# Nanobody design against a SWIB/MDM2 domain protein

The target is a SWIB/MDM2 domain-containing protein from Sphingomonadales, and the sequence may cover just one domain.

Target sequence: MAKQVKVDKTNPDAVHQQIEVSPELAAVVGEGPMARGEVVSKIWDYIRKHKLQAEDDGREIEPDETLAKVVGDKRLSMFQMTAKVNAHIRSPGQEGGGKR

The binder is a 125-residue nanobody (VHH), numbered sequentially along its chain rather than by an antibody scheme.

Starting design: QVQLQESGGGTVQPGGSLKLSCSAAPEFAFSFFNAGWFRQAPGQEREFVAGISLDGGRTYYADSVKGRFTISRDNAMNAVYLQMNSVKAEDTAVYYCAAFAGGPRLSDEDEYYYWGQGTQVTVSS

Co-folded model of the target and the binder:
């Protein structure tokens, strides 16, 4: 049985939330659970390691085959990438009100 | 389109205090980016001031401001701050808020892809 960790009431937001990681995302960032901010940091590490930033605009990402399973195969901005990453982060019972 | 907006600049006496704010547009989720403050005085190259990791767990400061300035973030308010205490004449500059994705180095200007327009800080007696 794992030791109980003291809860730090100063932990303020979703970036520290421990989350489960989908299999597709785990191929990029490793297996979870891990903090949401940690997922984002590891995606940036992957992108830099594999040189996936567009040569003409470093704010744009050209996914490789592995990352494409998470964010799609089309070039996208860093903003757009975070939205697609959130779709791969498991949220129990979560349903949107409508399609976007 | 402006995604980061600085505020709080102005004139302050030597030894005084000033707090700068950097607000992000709602669609810009600061919690997914590392953030930093840079400054540029007239005739000088832009220089790093302070940086903070996306989770707030790491902060870095230029030697010239260490102990006097504090960077912080409030992800619920989608904002980053720079508390400037014990200001000196050499702190006079335009201060820029910036954001970057990934990487351990918070001081490397080339890693910051999103920048605000700047806010003037003038230290004068």
């Amino acid at each position: 049985m794992a030791k109980q960790v003291k809860v730090d009431k100063t932990n303020p937001d979703a970036v520290h939330q421990q989350i489960e990681v989908s299999p597709e995302l785990a191929a990029v960032v490793g297996e979870g659970p891990m903090a949401r901010g940690e997922v984002v940091s590891k995606i940036w590490d992957y992108i830099r390691k594999h040189k996936l930033q567009a040569e003409d605009d470093g704010r744009e990402i050209e996914p490789d085959e592995t990352l494409a399973k998470v964010v799609g195969d089309k070039r996208l901005s860093m903003f757009q990438m975070t939205a697609k990453v959130n779709a791969h982060i498991r949220s129990p019972g979560q349903e949107g009100g409508g399609k976007r | 389109q402006v995604q980061l907006q600085e505020s709080g600049g102005g004139t302050v006496q030597p030894g005084g205090s000033l707090k700068l704010s950097c607000s992000a547009a709602p669609e810009f989720a600061f919690s997914f980016f590392n953030a930093g403050w840079f400054r540029q005085a007239p005739g000088q190259e832009r220089e790093f001031v302070a940086g903070i990791s996306l989770d707030g767990g790491r902060t870095y400061y230029a030697d010239s401001v260490k102990g006097r300035f504090t960077i912080s973030r409030d992800n619920a308010m989608n904002a980053v701050y720079l508390q400037m205490n014990s200001v000196k004449a050499e702190d006079t500059a335009v201060y820029y808020c910036a954001a970057f994705a990934g990487g351990p180095r918070l001081s490397d200007e080339d890693e910051y892809y999103y920048w605000g327009q700047g806010t003037q800080v003038t230290v004068s007696s």

The starting site includes helical target residues V40, W44, R48, M78, F79 and T82, along with loop residues Q53, G58 and R59. All complexes here are computed models, and every binding outcome is a prediction, not a measurement. Each trial modifies the best design so far, called the template.

## Trial 1: F28R and G102E

Predicted binding for the F28R/G102E variant is weaker than for the template. In the template, CDR1's F28 rests on target F79, while CDR3's G102 grazes target W44 and R48. The variant has no reliable pose, so neither charged substitution can be singled out.

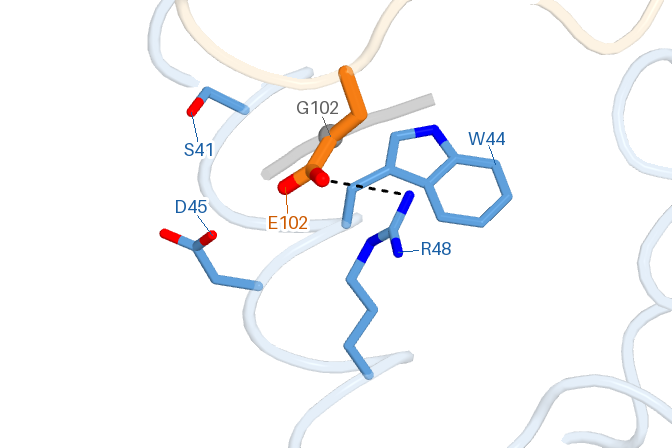
G102E near target W44 and R48, with the old side chain gray, the new one orange and target residues blue. Only one of the repeated predictions is pictured each time, with dashes for its possible hydrogen bonds; the discussion ignores those that don't recur across predictions.

## Trial 2: F32W

The substitution modeled here is F32W, and it appears to enhance binding. In CDR1, F32 lies against target V40 and T82. Tryptophan keeps both, reaches I43, W44 and V85, and adds a backbone hydrogen bond with W44. Its larger ring probably fills this hydrophobic surface better. The variant becomes the template.

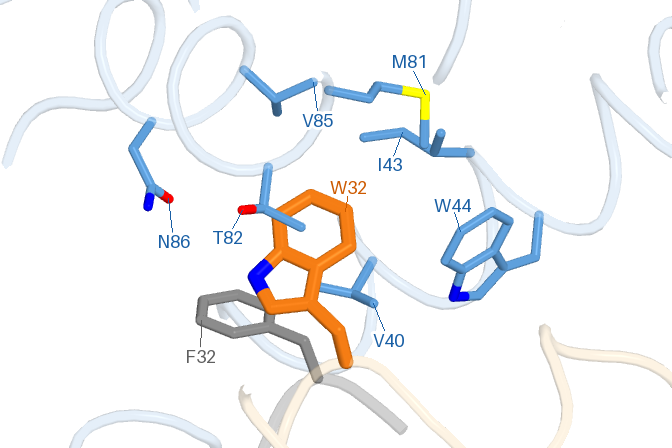
F32W among target V40, I43, W44, T82 and V85.

## Trial 3: E111W and Y114E

Introducing E111W and Y114E into CDR3 is predicted to lower binding. Binder position 111 trades its salt bridge with target R48 for packing. Position 114 does the reverse, giving up packing on target R59, M78 and F79 for a salt bridge with R59. Binder Y113 also loses its hydrogen bond to target Q53. The new contacts apparently fail to repay these losses.

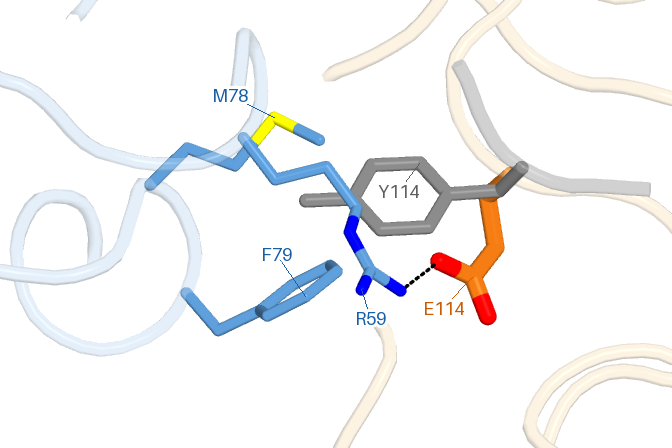
Y114E beside target R59, M78 and F79.

## Trial 4: L54H

The predicted effect of L54H leaves binding comparable to the template's. Like leucine, this CDR2 histidine contacts target G37 and V40, and it adds hydrogen bonds to S41 and the G37 backbone. Binder G102 gains a backbone hydrogen bond with target R48. These additions bring no clear benefit, and the template keeps leucine.

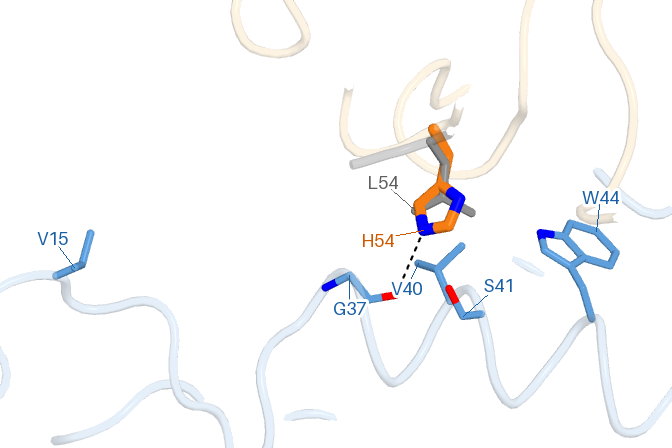
L54H beside target G37, V40 and S41.

## Trial 5: G103Y

The G103Y mutant looks like a step backward in the model. CDR3's G103 only brushes target R48, and tyrosine does little more with D45 and R48. The pose shifts, and binder Y114 leaves target M78. The added bulk may disturb the loop without earning useful contact.

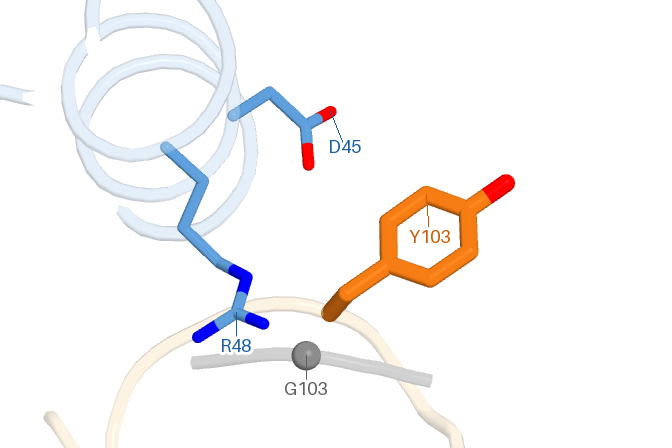
G103Y near target D45 and R48.

## Trial 6: Y113D

Computed binding strength for Y113D falls below the template's. This CDR3 tyrosine hydrogen-bonds to target Q53 and lies along G58 and R59. Aspartate might seem suited to a neighboring arginine, but the variant cannot be placed with confidence. The ring's reach and flat surface probably matter more.

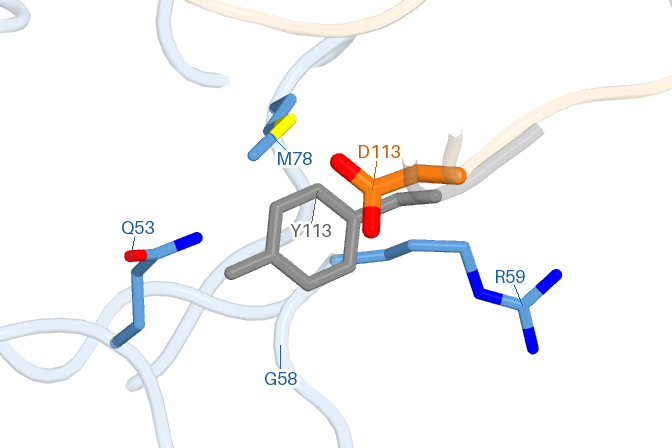
Y113D with target Q53, G58, R59 and M78.

## Trial 7: A29E and A101G

Modeled together, A29E and A101G appear to strengthen binding. CDR1 position 29, previously without a stable contact, now hydrogen-bonds to target N86. In CDR3, removing the methyl group at 101 reduces packing on target W44 and M78 to a light touch. The pose shifts, and binder Y113 loses its bond to target Q53. The new hydrogen bond or a more accommodating loop could explain the gain, and both substitutions enter the template.

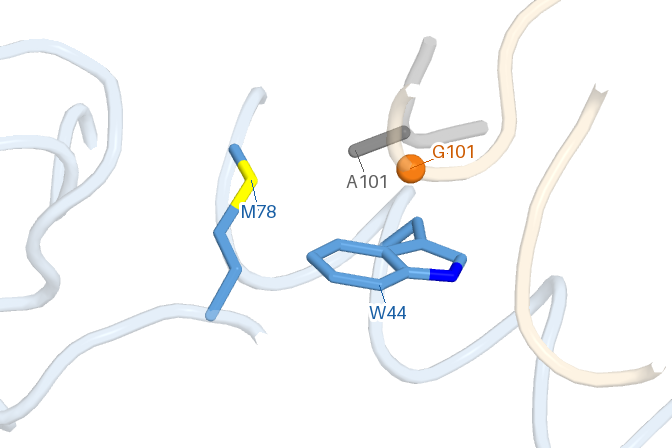
A101G beside target W44 and M78.

## Trial 8: G103A and Y114G

Introducing G103A and Y114G is expected to lower binding sharply. Binder position 103 loses its faint contact with target R48. Position 114 gives up packing on target R59 and M78 and merely skims F79. In the shifted pose, target R36 gains a salt bridge with binder E29 and a hydrogen bond with binder S31. Losing the tyrosine ring is a plausible cause, though it is not isolated.

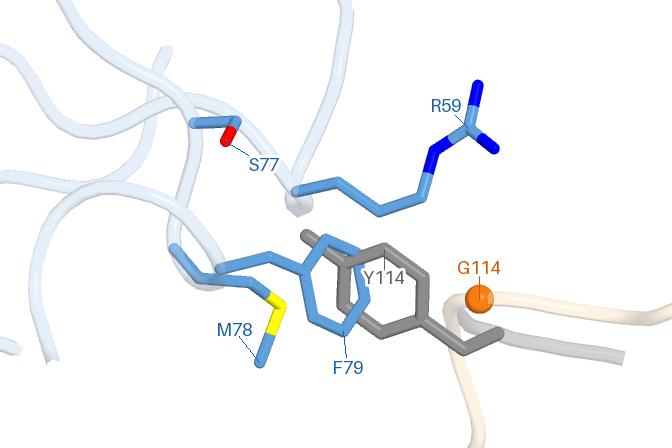
Y114G with target R59, M78 and F79.

## Trial 9: Y114W

With Y114W, predicted target engagement is about level with the template's. Tyrosine contacts target R59 and M78, whereas tryptophan contacts R59 and F79. Exchanging one hydrophobic partner for another seems to balance out, and tyrosine stays.

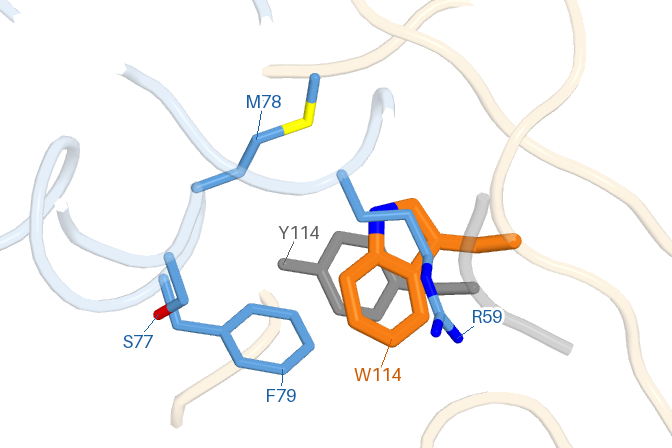
Y114W beside target R59, M78 and F79.

## Trial 10: L54H

On the current template, L54H looks like an improvement in predicted binding. Leucine now packs only against target V40, while histidine covers G37 and V40 and hydrogen-bonds to S41. Binder Q3, F33 and Y114 also gain contact with target F79. The contrast with trial 4 suggests that histidine's value depends on the pose, which shifted in trial 7. H54 joins the template.

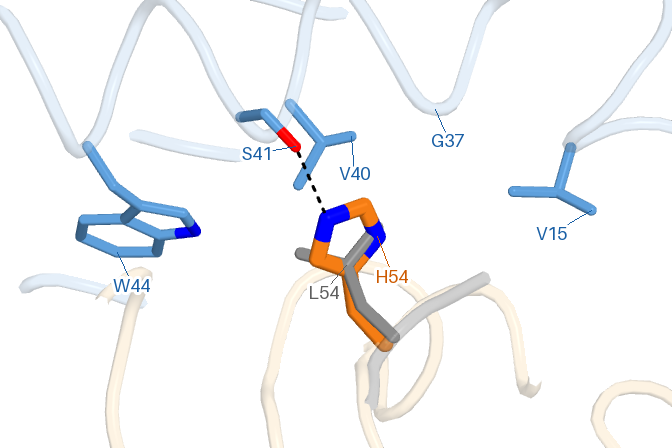
L54H with target G37, V40 and S41.

## Trial 11: F28L

Binding for the F28L variant is predicted to be weaker than the template's. Both CDR1 side chains touch target F79, so the contacts alone do not explain the drop. An aromatic ring may simply fit against F79 better than a smaller, branched chain.

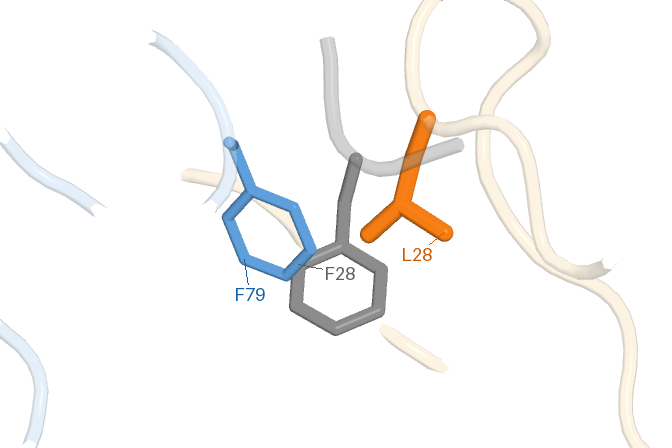
F28L next to target F79.

## Trial 12: S31L and G102V

The pair modeled here is S31L and G102V, and it appears to impair binding severely. CDR1 position 31 gains a contact with target V15. Binder V102 keeps the backbone hydrogen bond with target R48 and adds packing on W44, while binder H54 bonds to the target's G37 backbone. However, binder V2 and F100 replace Q3 and E27 on target F79, and binder E29 loses its bond to target N86. Either larger side chain could drive this rearrangement.

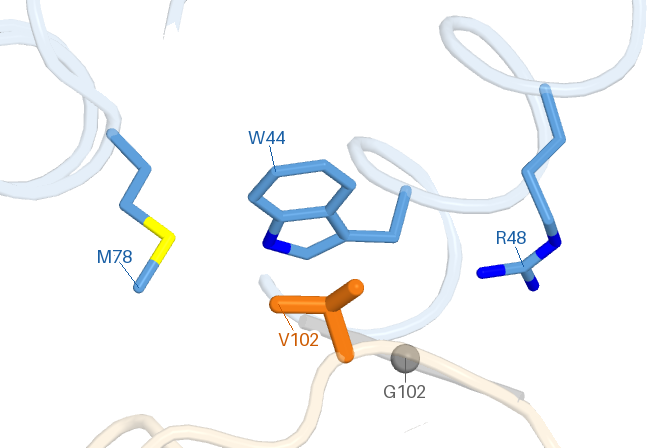
G102V beside target W44, R48 and M78.

## Trial 13: P104G

Introducing P104G is predicted to weaken binding greatly. Neither residue at this CDR3 position holds a lasting contact with the target. Yet the pose moves, binder W32 loses a hydrogen bond to target N86, and binder F33 and Y114 leave target F79. Proline restricts the backbone, so it probably supports the interface by holding the loop in shape.

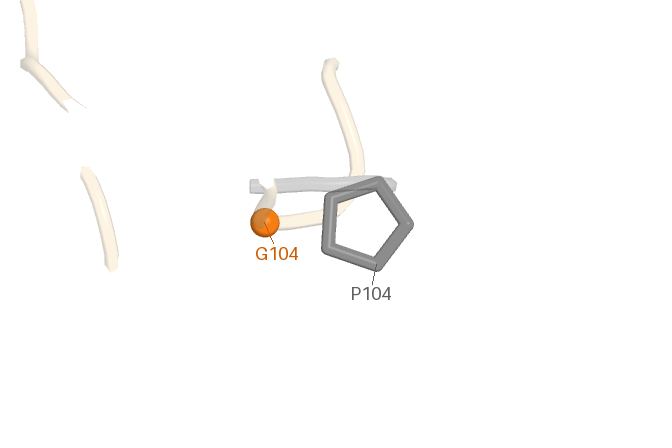
P104G, with the old binder overlaid on the new pose and no target residue close enough to draw.

## Trial 14: F33I

The computed effect of F33I is a large reduction in binding. CDR1's F33 spans target W44, M78, F79 and T82, but isoleucine retains only M78. The pose shifts, breaking binder contacts from Q3 to target F79, E29 to N86 and W32 to I43. Binder W32 and H54 find new contacts around target R36, G37 and S41, which apparently cannot replace the ring's broad coverage.

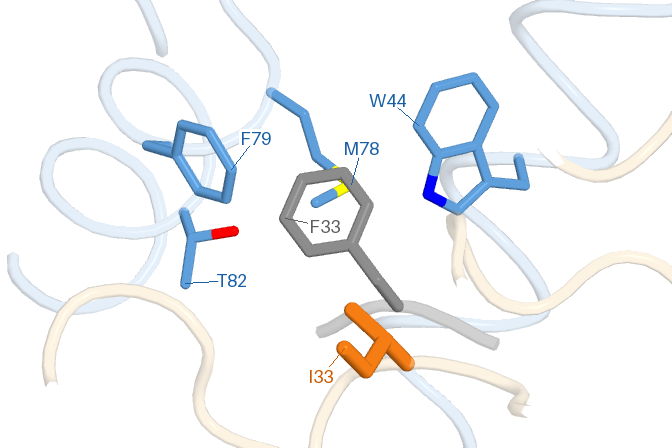
F33I among target W44, M78, F79 and T82.

## Trial 15: D55S

The D55S mutant comes out as a setback for predicted binding. Neither aspartate nor serine at this CDR2 position has a persistent target contact in these models. Elsewhere, binder Q3, F28 and F33 leave target F79, while binder V2 gains it. The effect seems indirect, and the local contacts do not explain it.

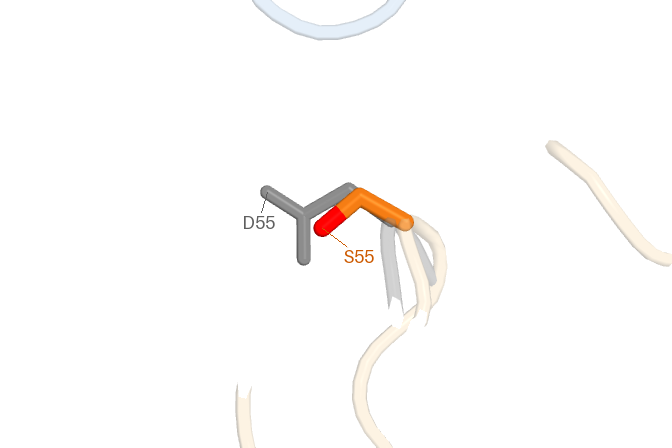
D55S, with the old binder overlaid on the new pose and no target residue near enough to show.

## Trial 16: W32Y

Predicted binding strength for W32Y is far below the template's. Tyrosine keeps the hydrogen bonds with target W44 and N86 and the packing on V40, T82 and V85. It adds packing on R36 and N86 but loses it on I43 and W44, and binder F28 and F33 leave target F79. As with phenylalanine, a single ring seems too small for this surface.

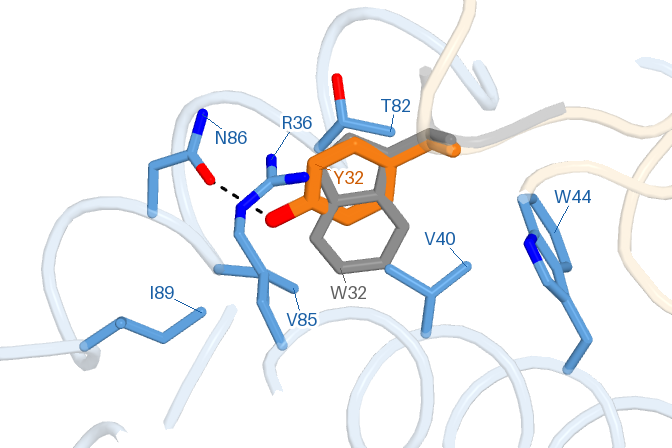
W32Y with target R36, V40, W44, T82, V85 and N86.

## Trial 17: Y114W

Modeled on the current template, Y114W appears to impair binding. Tyrosine now hydrogen-bonds to the target's R59 backbone and packs against R59, M78 and F79. Tryptophan loses that bond and M78, and binder Q3 leaves target F79. Tyrosine has more to lose than in trial 9, which may explain the different result.

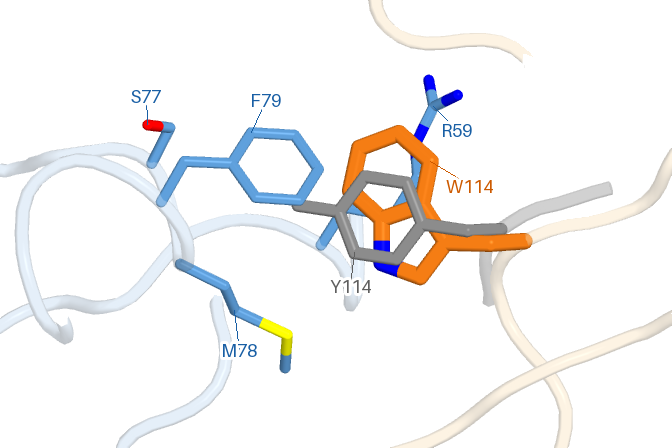
Y114W with target R59, M78 and F79.

## Trial 18: Y113F and Y114W

Introducing Y113F with Y114W is expected to lower binding. Binder position 113 keeps target G58 and R59 but loses Q53 and M78. Binder W114 retains tyrosine's packing partners without the bond to the target's R59 backbone, and binder F33 leaves target T82. Both hydroxyls may be useful, but Y114W alone is already unfavorable, so the cost of Y113F is uncertain.

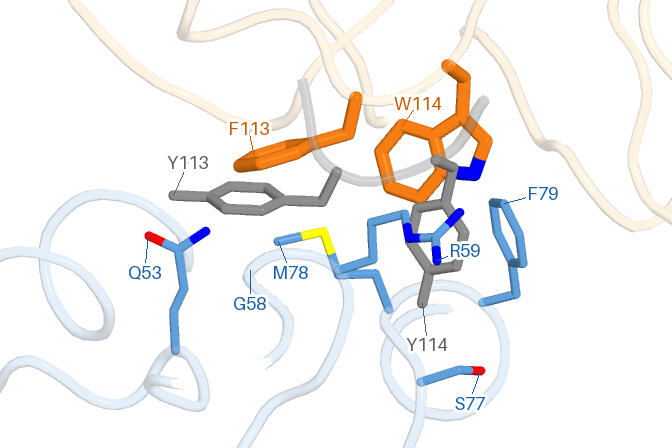
Y113F and Y114W beside target Q53, G58, R59, M78 and F79.

## Trial 19: G101D

With G101D, predicted engagement is greatly reduced relative to the template. Glycine hardly meets target W44, whereas aspartate packs on W44 and M78, forms a salt bridge with R48 and hydrogen-bonds to Q53. Meanwhile, binder E111 loses its own bridge to R48, binder E27 leaves target F79, and binder F33 leaves target T82. Aspartate may compete for the arginine while paying to bury a charge beside hydrophobic residues.

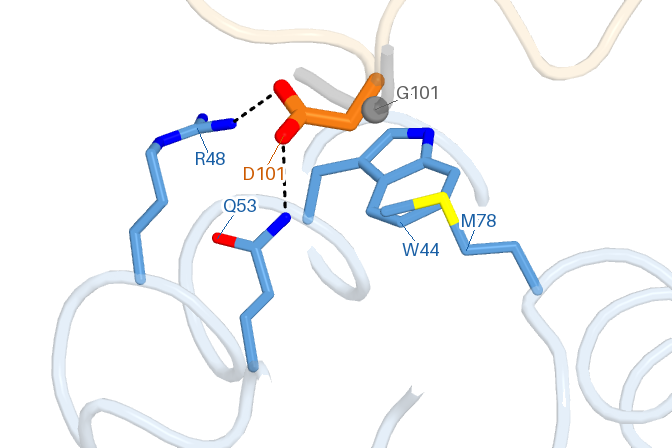
G101D among target W44, R48, Q53 and M78.

## The resulting design

The best design is the template from trial 10, carrying A29E, F32W, L54H and A101G. Its predicted binding is far better than the starting design's, with moderate confidence in the modeled interface.

Final design: QVQLQESGGGTVQPGGSLKLSCSAAPEFEFSWFNAGWFRQAPGQEREFVAGISHDGGRTYYADSVKGRFTISRDNAMNAVYLQMNSVKAEDTAVYYCAAFGGGPRLSDEDEYYYWGQGTQVTVSS

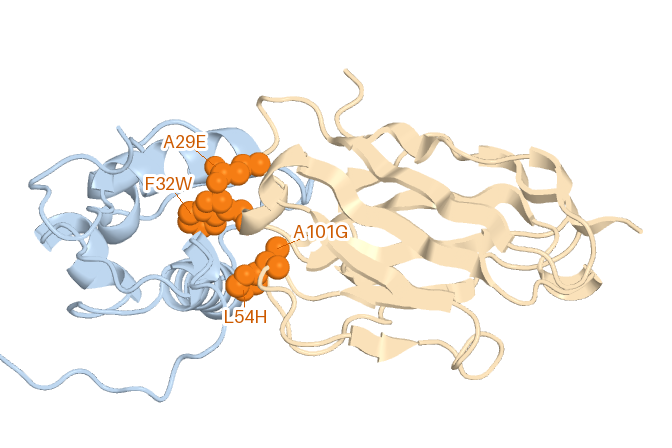
The whole final complex, with the target pale blue, the binder pale orange and side chains that differ from the start as orange spheres.

## What the target wants

The predictions favor aromatic CDR1 side chains on the target's helices: tryptophan at binder position 32 against V40, I43, W44, T82 and V85, phenylalanine at 33 across W44, M78, F79 and T82, and phenylalanine at 28 on F79. In CDR3, they favor tyrosines at 113 and 114, around target R59 and M78.

Polar contacts complete the modeled interface: binder H54 with target S41, binder E111 with target R48, and binder E29 with target N86. Histidine's benefit depends on context, and E29 is tested only together with G101.

The models favor keeping the binder's glycines at 101–103, P104 and D55, although they make little or no direct contact. They disfavor shrinking the aromatic residues or adding bulk or charge to the glycine stretch, where new contacts can come at the expense of established ones.